Designing a minibinder against a Corynebacterium DUF6973 protein

The target is a DUF6973 domain-containing protein from Corynebacterium, possibly just one domain of it.

Target sequence: MDPYRIYIQGLEMLSCIALVDVVSCGIANQAATTASMEAQNRFPGATSLHNGKGDVFRHCSWNALMTMRIGADAAERIATNHETVAQGPADETSMDLYNNAQGRFLGFAFASSGDEASALNQCALWASIGLLSPLS

The site is largely helical. It includes the aromatic residues Y98, F105, F108 and W126, the charged D73, E76, D91 and R104, and the loop residues L131, P134 and L135. The binder has 77 residues and faces the site mainly with its second and third helices.

Starting binder: DKELDKEIERFLDQLVEAHKELKKAEGNPEKKKKVQKKQAKIFDKFYKFLKENNVPSKILPELVQEYTERILELLNE

Predicted starting complex, target first:
Amino acid sequence: MDPYRIYIQGLEMLSCIALVDVVSCGIANQAATTASMEAQNRFPGATSLHNGKGDVFRHCSWNALMTMRIGADAAERIATNHETVAQGPADETSMDLYNNAQGRFLGFAFASSGDEASALNQCALWASIGLLSPLS
Amino acid sequence: DKELDKEIERFLDQLVEAHKELKKAEGNPEKKKKVQKKQAKIFDKFYKFLKENNVPSKILPELVQEYTERILELLNE
């Protein structure tokens, strides 16, 4: 693995723990793994997974799962921290922040039922119809 | 509550209008970024409003459905 990526991942984890706590950051990592697996399953292909429908679905579902598991405020802090530390292009950062906010809204809407599958299905619908932006 | 319903309607209108702006911004990356930032703020304000006003959780999926339907109508689906 690229040493610079390891360094950035370490900074992200340290800042995450400082912003919320180690347990919440661990839950966020597990949610990110789930979101990545679901994106690969529902929207396979490199074009889709890189700035396409799979990528926007991944951001939506990650934030929805975090919101349902650790609350919207913690989810916002963790997701914004990720985008800040990742140092990606400004247009991708704006896209990610937008998709993250939509995911948190969906997670909030389904939180009391605990129905994570419905939240992910809604993210998939929104990705499919172009409501989650952008499409590559 | 009538006042609560009016505010919810205002948020839905803001989200729909922001989506219209996003469609017009296609092909213009700088405009797209500005609109996406605006939409993110509206979504965050909306959930906080729903939470602070104790909107019953059982109607929240209905609001998601309502917004989705408005966007689908806008896209002529």
């Amino acid at each position: 693995m690229d040493p610079y990526r390891i360094y950035i991942q370490g900074l992200e984890m340290l800042s995450c723990i400082a912003l919320v706590d180690v347990v919440s950051c661990g839950i966020a990592n597990q949610a990110a793994t789930t979101a990545s697996m679901e994106a690969q399953n529902r929207f396979p292909g490199a074009t889709s997974l890189h700035n396409g429908k799979g990528d926007v679905f991944r951001h939506c579902s990650w934030n929805a799962l975090m919101t349902m598991r650790i609350g919207a405020d913690a989810a916002e802090r963790i997701a914004t921290n990720h985008e800040t530390v990742a140092q990606g292009p400004a247009d991708e950062t704006s896209m990610d922040l937008y998709n993250n906010a939509q995911g948190r809204f969906l997670g909030f809407a389904f939180a009391s039922s605990g129905d994570e599958a419905s939240a992910l299905n809604q993210c998939a619908l929104w990705a499919s119809i172009g409501l989650l932006s952008p499409l590559s | 509550d009538k006042e609560l319903d009016k505010e919810i309607e205002r948020f839905l209108d803001q989200l729909v209008e922001a989506h219209k702006e996003l469609k017009k911004a296609e092909g213009n990356p700088e405009k797209k970024k500005k609109v996406q930032k605006k939409q993110a703020k509206i979504f965050d304000k909306f959930y906080k409003f729903l939470k602070e006003n104790n909107v019953p959780s059982k109607i929240l999926p209905e609001l998601v459905q309502e917004y989705t339907e408005r966007i689908l109508e806008l896209l002529n689906e």

Every structure and binding effect described here is predicted by computer, not measured. Each round alters the incumbent, the best design so far, and is compared with it. Substitutions are always in the binder.

1. What does D44->E/Y47->D/K51->A do to the second helix's fit? The design ranks far worse. E44 loses the salt bridge to target R104 while staying near the like-charged E76. D47 still touches target F105 but gives up the tyrosine's packing on A72 and F108 and its hydrogen bond to D73, while A51 still meets F108. Adding negative charge near an acidic patch is a plausible cost, though the substitutions cannot be judged separately.

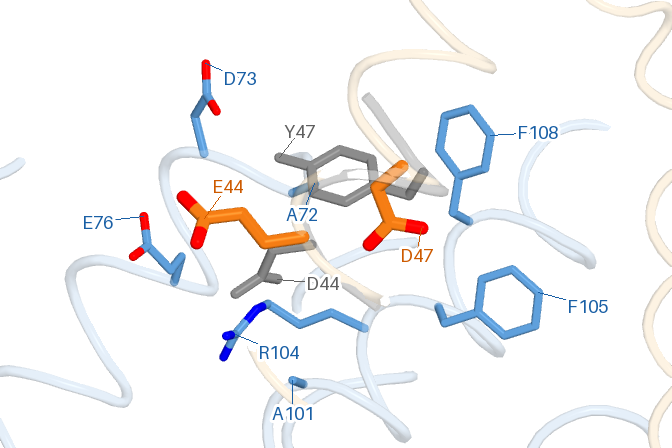
Y47->D and D44->E near target D73, E76, R104, F105 and F108, with old side chains gray, new ones orange and target residues blue. These views use one predicted model apiece and draw its polar contacts as dashes; the discussion ignores those that don't recur across predictions.

2. How does A40->F, in the same helix, fare? Predicted affinity decreases sharply. The alanine only grazes target L97, Y98 and A101. The phenylalanine packs against Y98 and A101, but binder K33 loses contact with target S94, and binder Q36 with Y98. The ring probably needs more room than is available and displaces its neighbors.

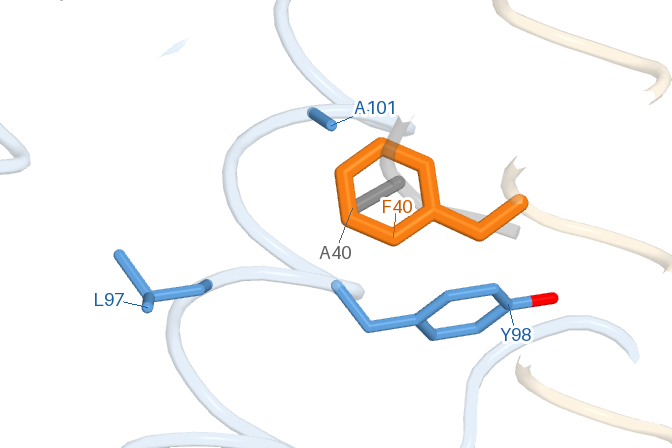
A40->F beside target L97, Y98 and A101.

3. What follows from K33->R, earlier in that helix? This design ranks better and becomes the incumbent. The lysine rests on target S94 alone, whereas the arginine lies against A90, D91 and S94 and makes a backbone hydrogen bond with S94. Its broad, positively charged tip likely suits this polar spot beside an aspartate.

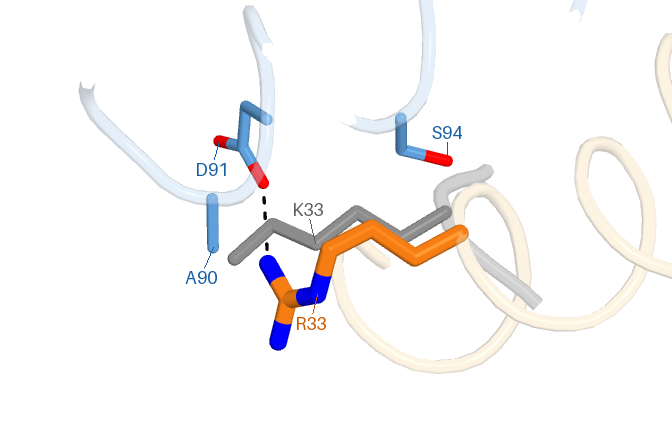
K33->R beside target A90, D91 and S94.

4. What happens with H19->D/F46->R/L60->Y, spread over all three helices? Predicted affinity decreases. D19 trades packing on target L131 for a hydrogen bond to Y98, R46 loses the phenylalanine's hold on F105, and Y60 meets F108 and A109 as the leucine does. Replacing rings with charges beside hydrophobic residues may be the cost, but no single substitution is isolated.

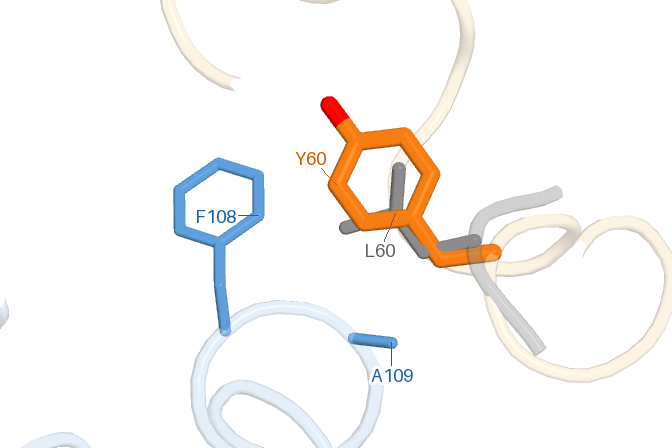
L60->Y beside target F108 and A109.

5. Where does L22->F/L60->F/Y67->L stand? It ranks far worse. In the first helix, F22 loses the leucine's contact with target Y98. In the third, F60 keeps the same partners, but L67 leaves target W126 and L131 for F105. Binder H19 also comes away from L131, so weaker coverage of that hydrophobic patch may contribute.

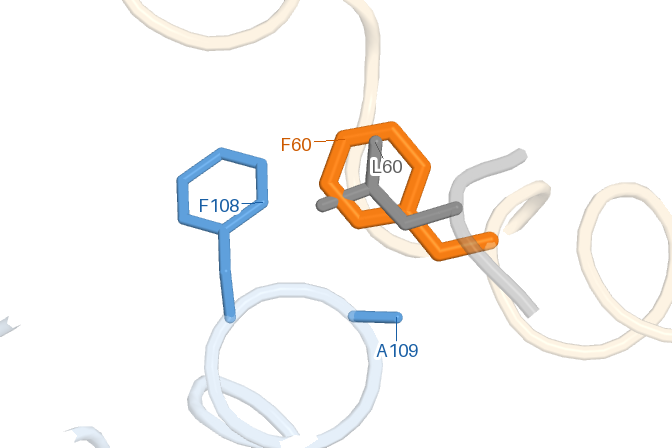
L60->F beside target F108 and A109.

6. What does the charge reversal E26->K do in a binder loop? Predicted affinity is essentially unchanged, and the incumbent stays. Neither side chain holds a lasting contact with the target, which probably explains why the charge matters little.

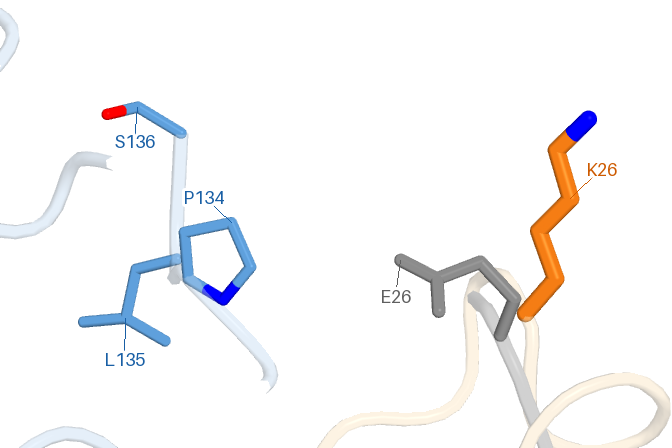
E26->K with target P134, L135 and S136.

7. And an aromatic ring there, E26->Y? The design ranks about level with the incumbent. The tyrosine only brushes target S136, apparently too lightly to count. Binder F43 loses contact with target W126 in this round and the previous one, so that loss alone need not be costly.

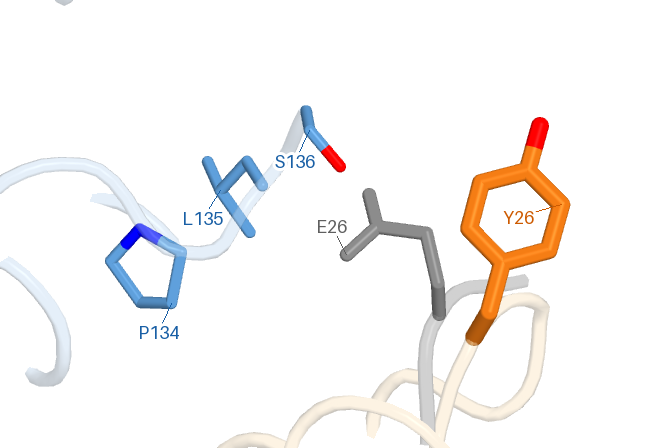
E26->Y with target P134, L135 and S136.

8. How does A40->M/K48->V/Y67->L compare? Predicted affinity decreases greatly. M40 presses on target L97, Y98 and A101, while binder R33 loses D91 and its hydrogen bond to S94. V48 drops the lysine's faint contact with target D73 and E76, and L67 finds no stable partner. Crowding at 40 would echo round 2, but losing the ring at 67 could matter as much.

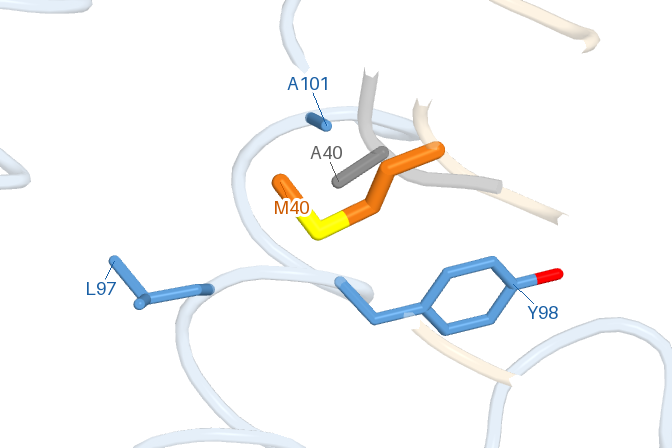
A40->M beside target L97, Y98 and A101.

9. What comes of E26->R/F46->L/K51->G? It ranks worse. R26 stays clear of the target, L46 still meets F105, and G51 keeps little of the lysine's packing on F108. Binder Y47 also loses its hydrogen bond to target D73. Since position 26 has been tolerant, thinner packing at 46 and 51, or glycine loosening the helix, is the likelier cause.

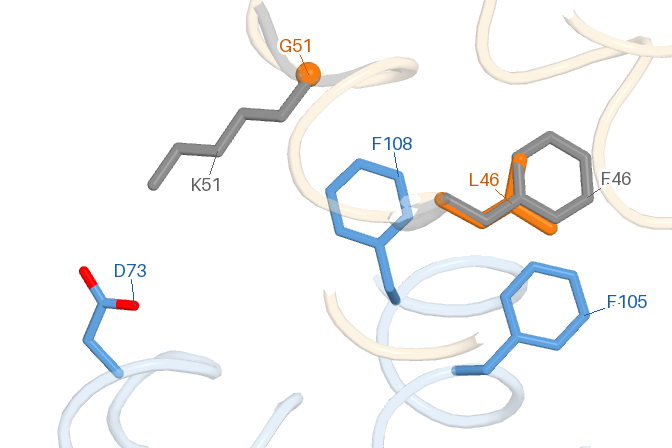
F46->L and K51->G near target D73, F105 and F108.

10. What is the effect of trimming the loop side chain with E26->A? Predicted affinity holds about steady. Like the glutamate, the alanine has no regular target partner. The hydrogen bond from binder Q39 to target Y98 disappears with no evident penalty.

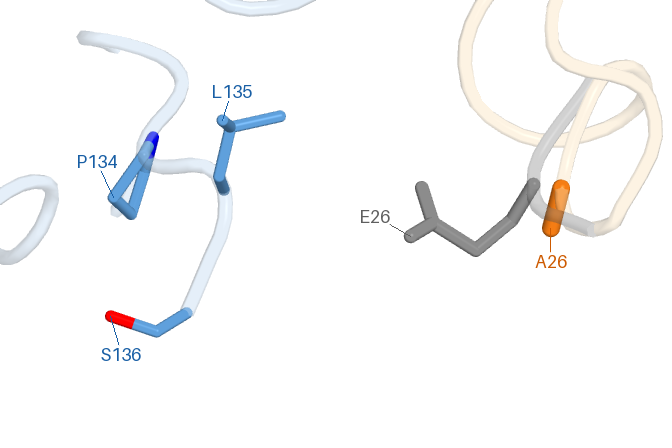
E26->A with target P134, L135 and S136.

11. How about the branched, hydrophobic E26->I? The ranking barely moves. Isoleucine also makes no lasting target contact, so it presumably has nothing to bury itself against.

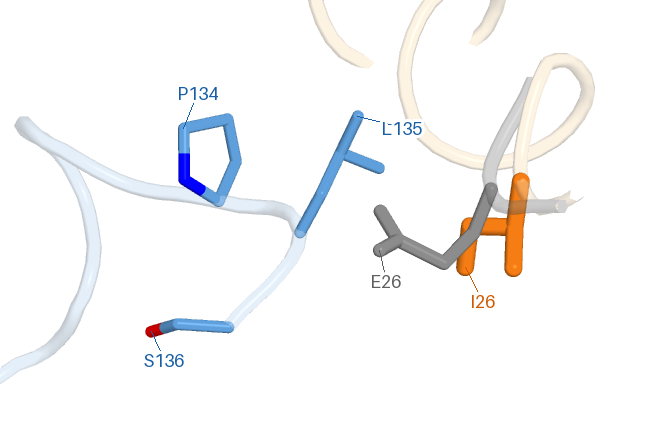
E26->I with target P134, L135 and S136.

12. What if E26->D keeps the charge on a shorter side chain? There is no appreciable change in predicted affinity. The aspartate remains off the target and the other contacts are undisturbed. None of the single substitutions at 26 is carried forward.

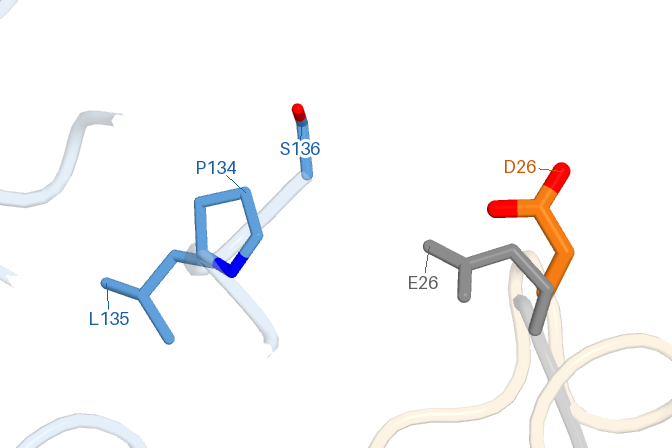
E26->D with target P134, L135 and S136.

13. What does H19->W do in the first helix? It ranks about the same, and the incumbent remains. Tryptophan lies on target L131 just as histidine does, and binder K32 gains a hydrogen bond to the backbone of target P134. The position evidently accepts a larger ring, though size alone brings no clear benefit.

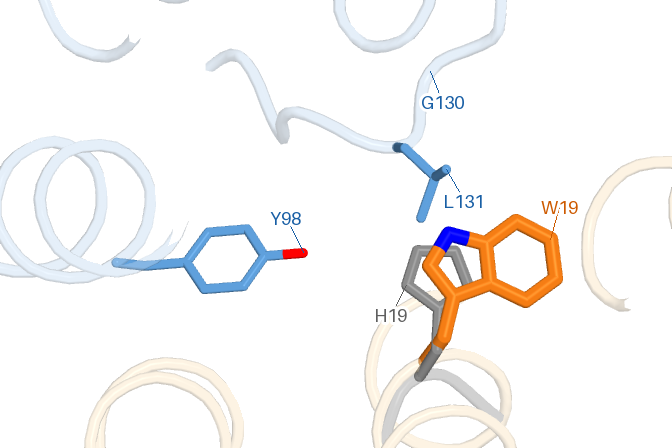
H19->W near target Y98, G130 and L131.

14. How does E26->I/F46->V/L60->W turn out? Predicted affinity decreases steeply. I26 stays off the target and is neutral alone in round 11, which points to the other substitutions. V46 still touches target F105 and W60 still touches F108 and A109, but binder Y47 loses F105. A smaller side chain at 46, a bulkier one at 60, or both may upset the fit around these target rings.

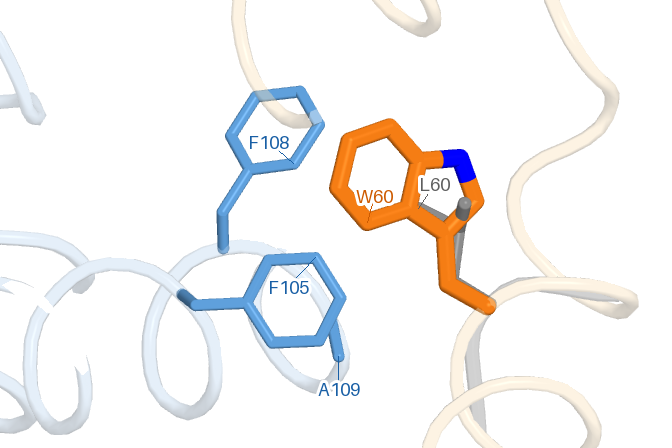
L60->W near target F105, F108 and A109.

15. What is the result of H19->F/Q36->L/Q39->H? Predicted affinity increases, making this the new incumbent. F19 keeps target L131 and adds P134. L36 exchanges the glutamine's hydrogen bond to S94 for packing across S94, M95 and Y98, and H39 lies against Y98 without the former hydrogen bond. Binder K32 also reaches target L135, although R33 loses its backbone hydrogen bond. Broader nonpolar contact plausibly outweighs the lost bonds, but the credit belongs to the set.

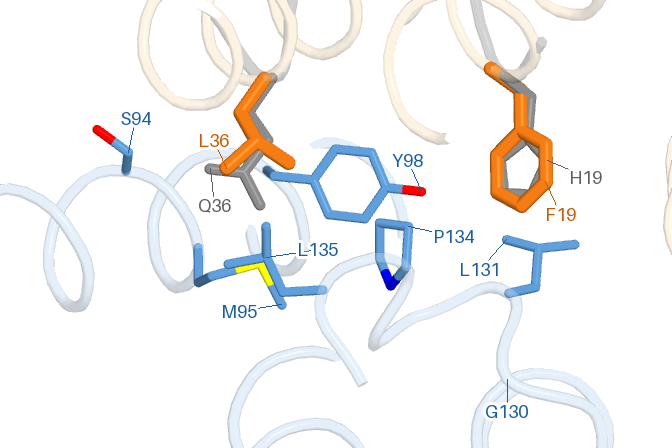
Q36->L and H19->F near target S94, M95, Y98, L131, P134 and L135.

16. What does Y67->N do in the third helix? The design ranks far worse. The tyrosine packs against target W126 and L131, which the short, polar asparagine scarcely reaches. Binder F19 and L22 also lose target P134. This substitution stands alone and agrees with both rounds containing L67, suggesting that the patch needs a large ring.

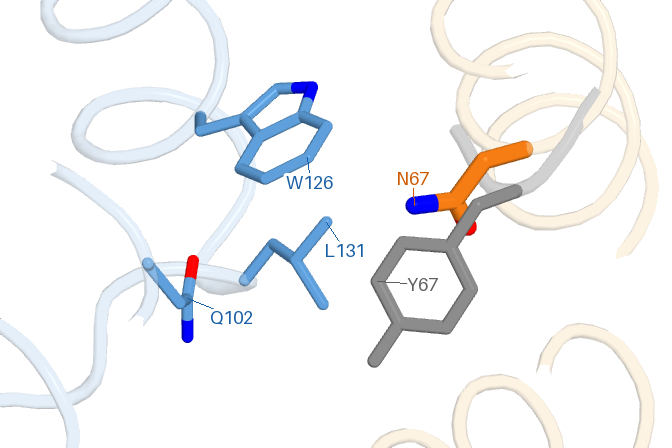
Y67->N beside target Q102, W126 and L131.

17. What about Y47->I in the second helix? Predicted affinity stays roughly the same, so the incumbent is kept. Isoleucine loses target A72 and the hydrogen bond to D73, but retains F105 and F108 and adds R104. Hydrophobic packing appears to be enough here, which would fit the poor result of the set containing D47 in round 1.

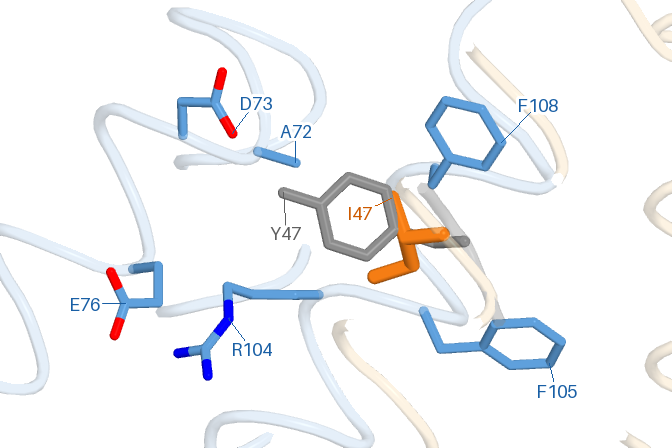
Y47->I near target A72, D73, R104, F105 and F108.

The best design overall comes from round 15. It carries H19->F/K33->R/Q36->L/Q39->H and ranks better than the start. Its interface is confidently predicted, and in the final model binder R33 forms a salt bridge with target D91.

Final binder: DKELDKEIERFLDQLVEAFKELKKAEGNPEKKRKVLKKHAKIFDKFYKFLKENNVPSKILPELVQEYTERILELLNE

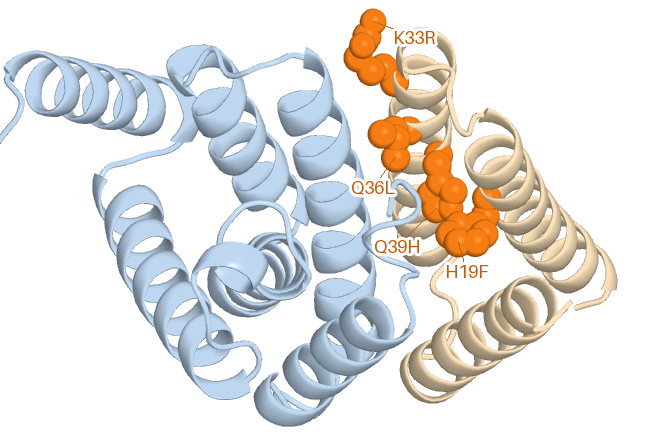
The whole final complex, with the target pale blue, the binder pale orange and side chains that differ from the start as orange spheres.

For this target, the predictions favor a broad hydrophobic face with polar contacts at its edges. Binder Y67 on target W126 and L131 is the clearest requirement. Binder F43, F46, L50, L60 and V64 cover the region around target F105 and F108, joined by tyrosine or isoleucine at 47. Arginine is preferred at 33, beside target D91. F19, L36 and H39 are favored together over the stretch from target S94 and Y98 to L131 and P134.

The predictions argue against bulk at 40 and against a smaller, nonaromatic residue at 67. With less certainty, since these appear only in combinations, they disfavor replacing F46, putting a ring at 60, shortening K51, losing D44's salt bridge to target R104, and adding acid near target D73 and E76. Loop position 26 accepts varied side chains and offers no predicted gain.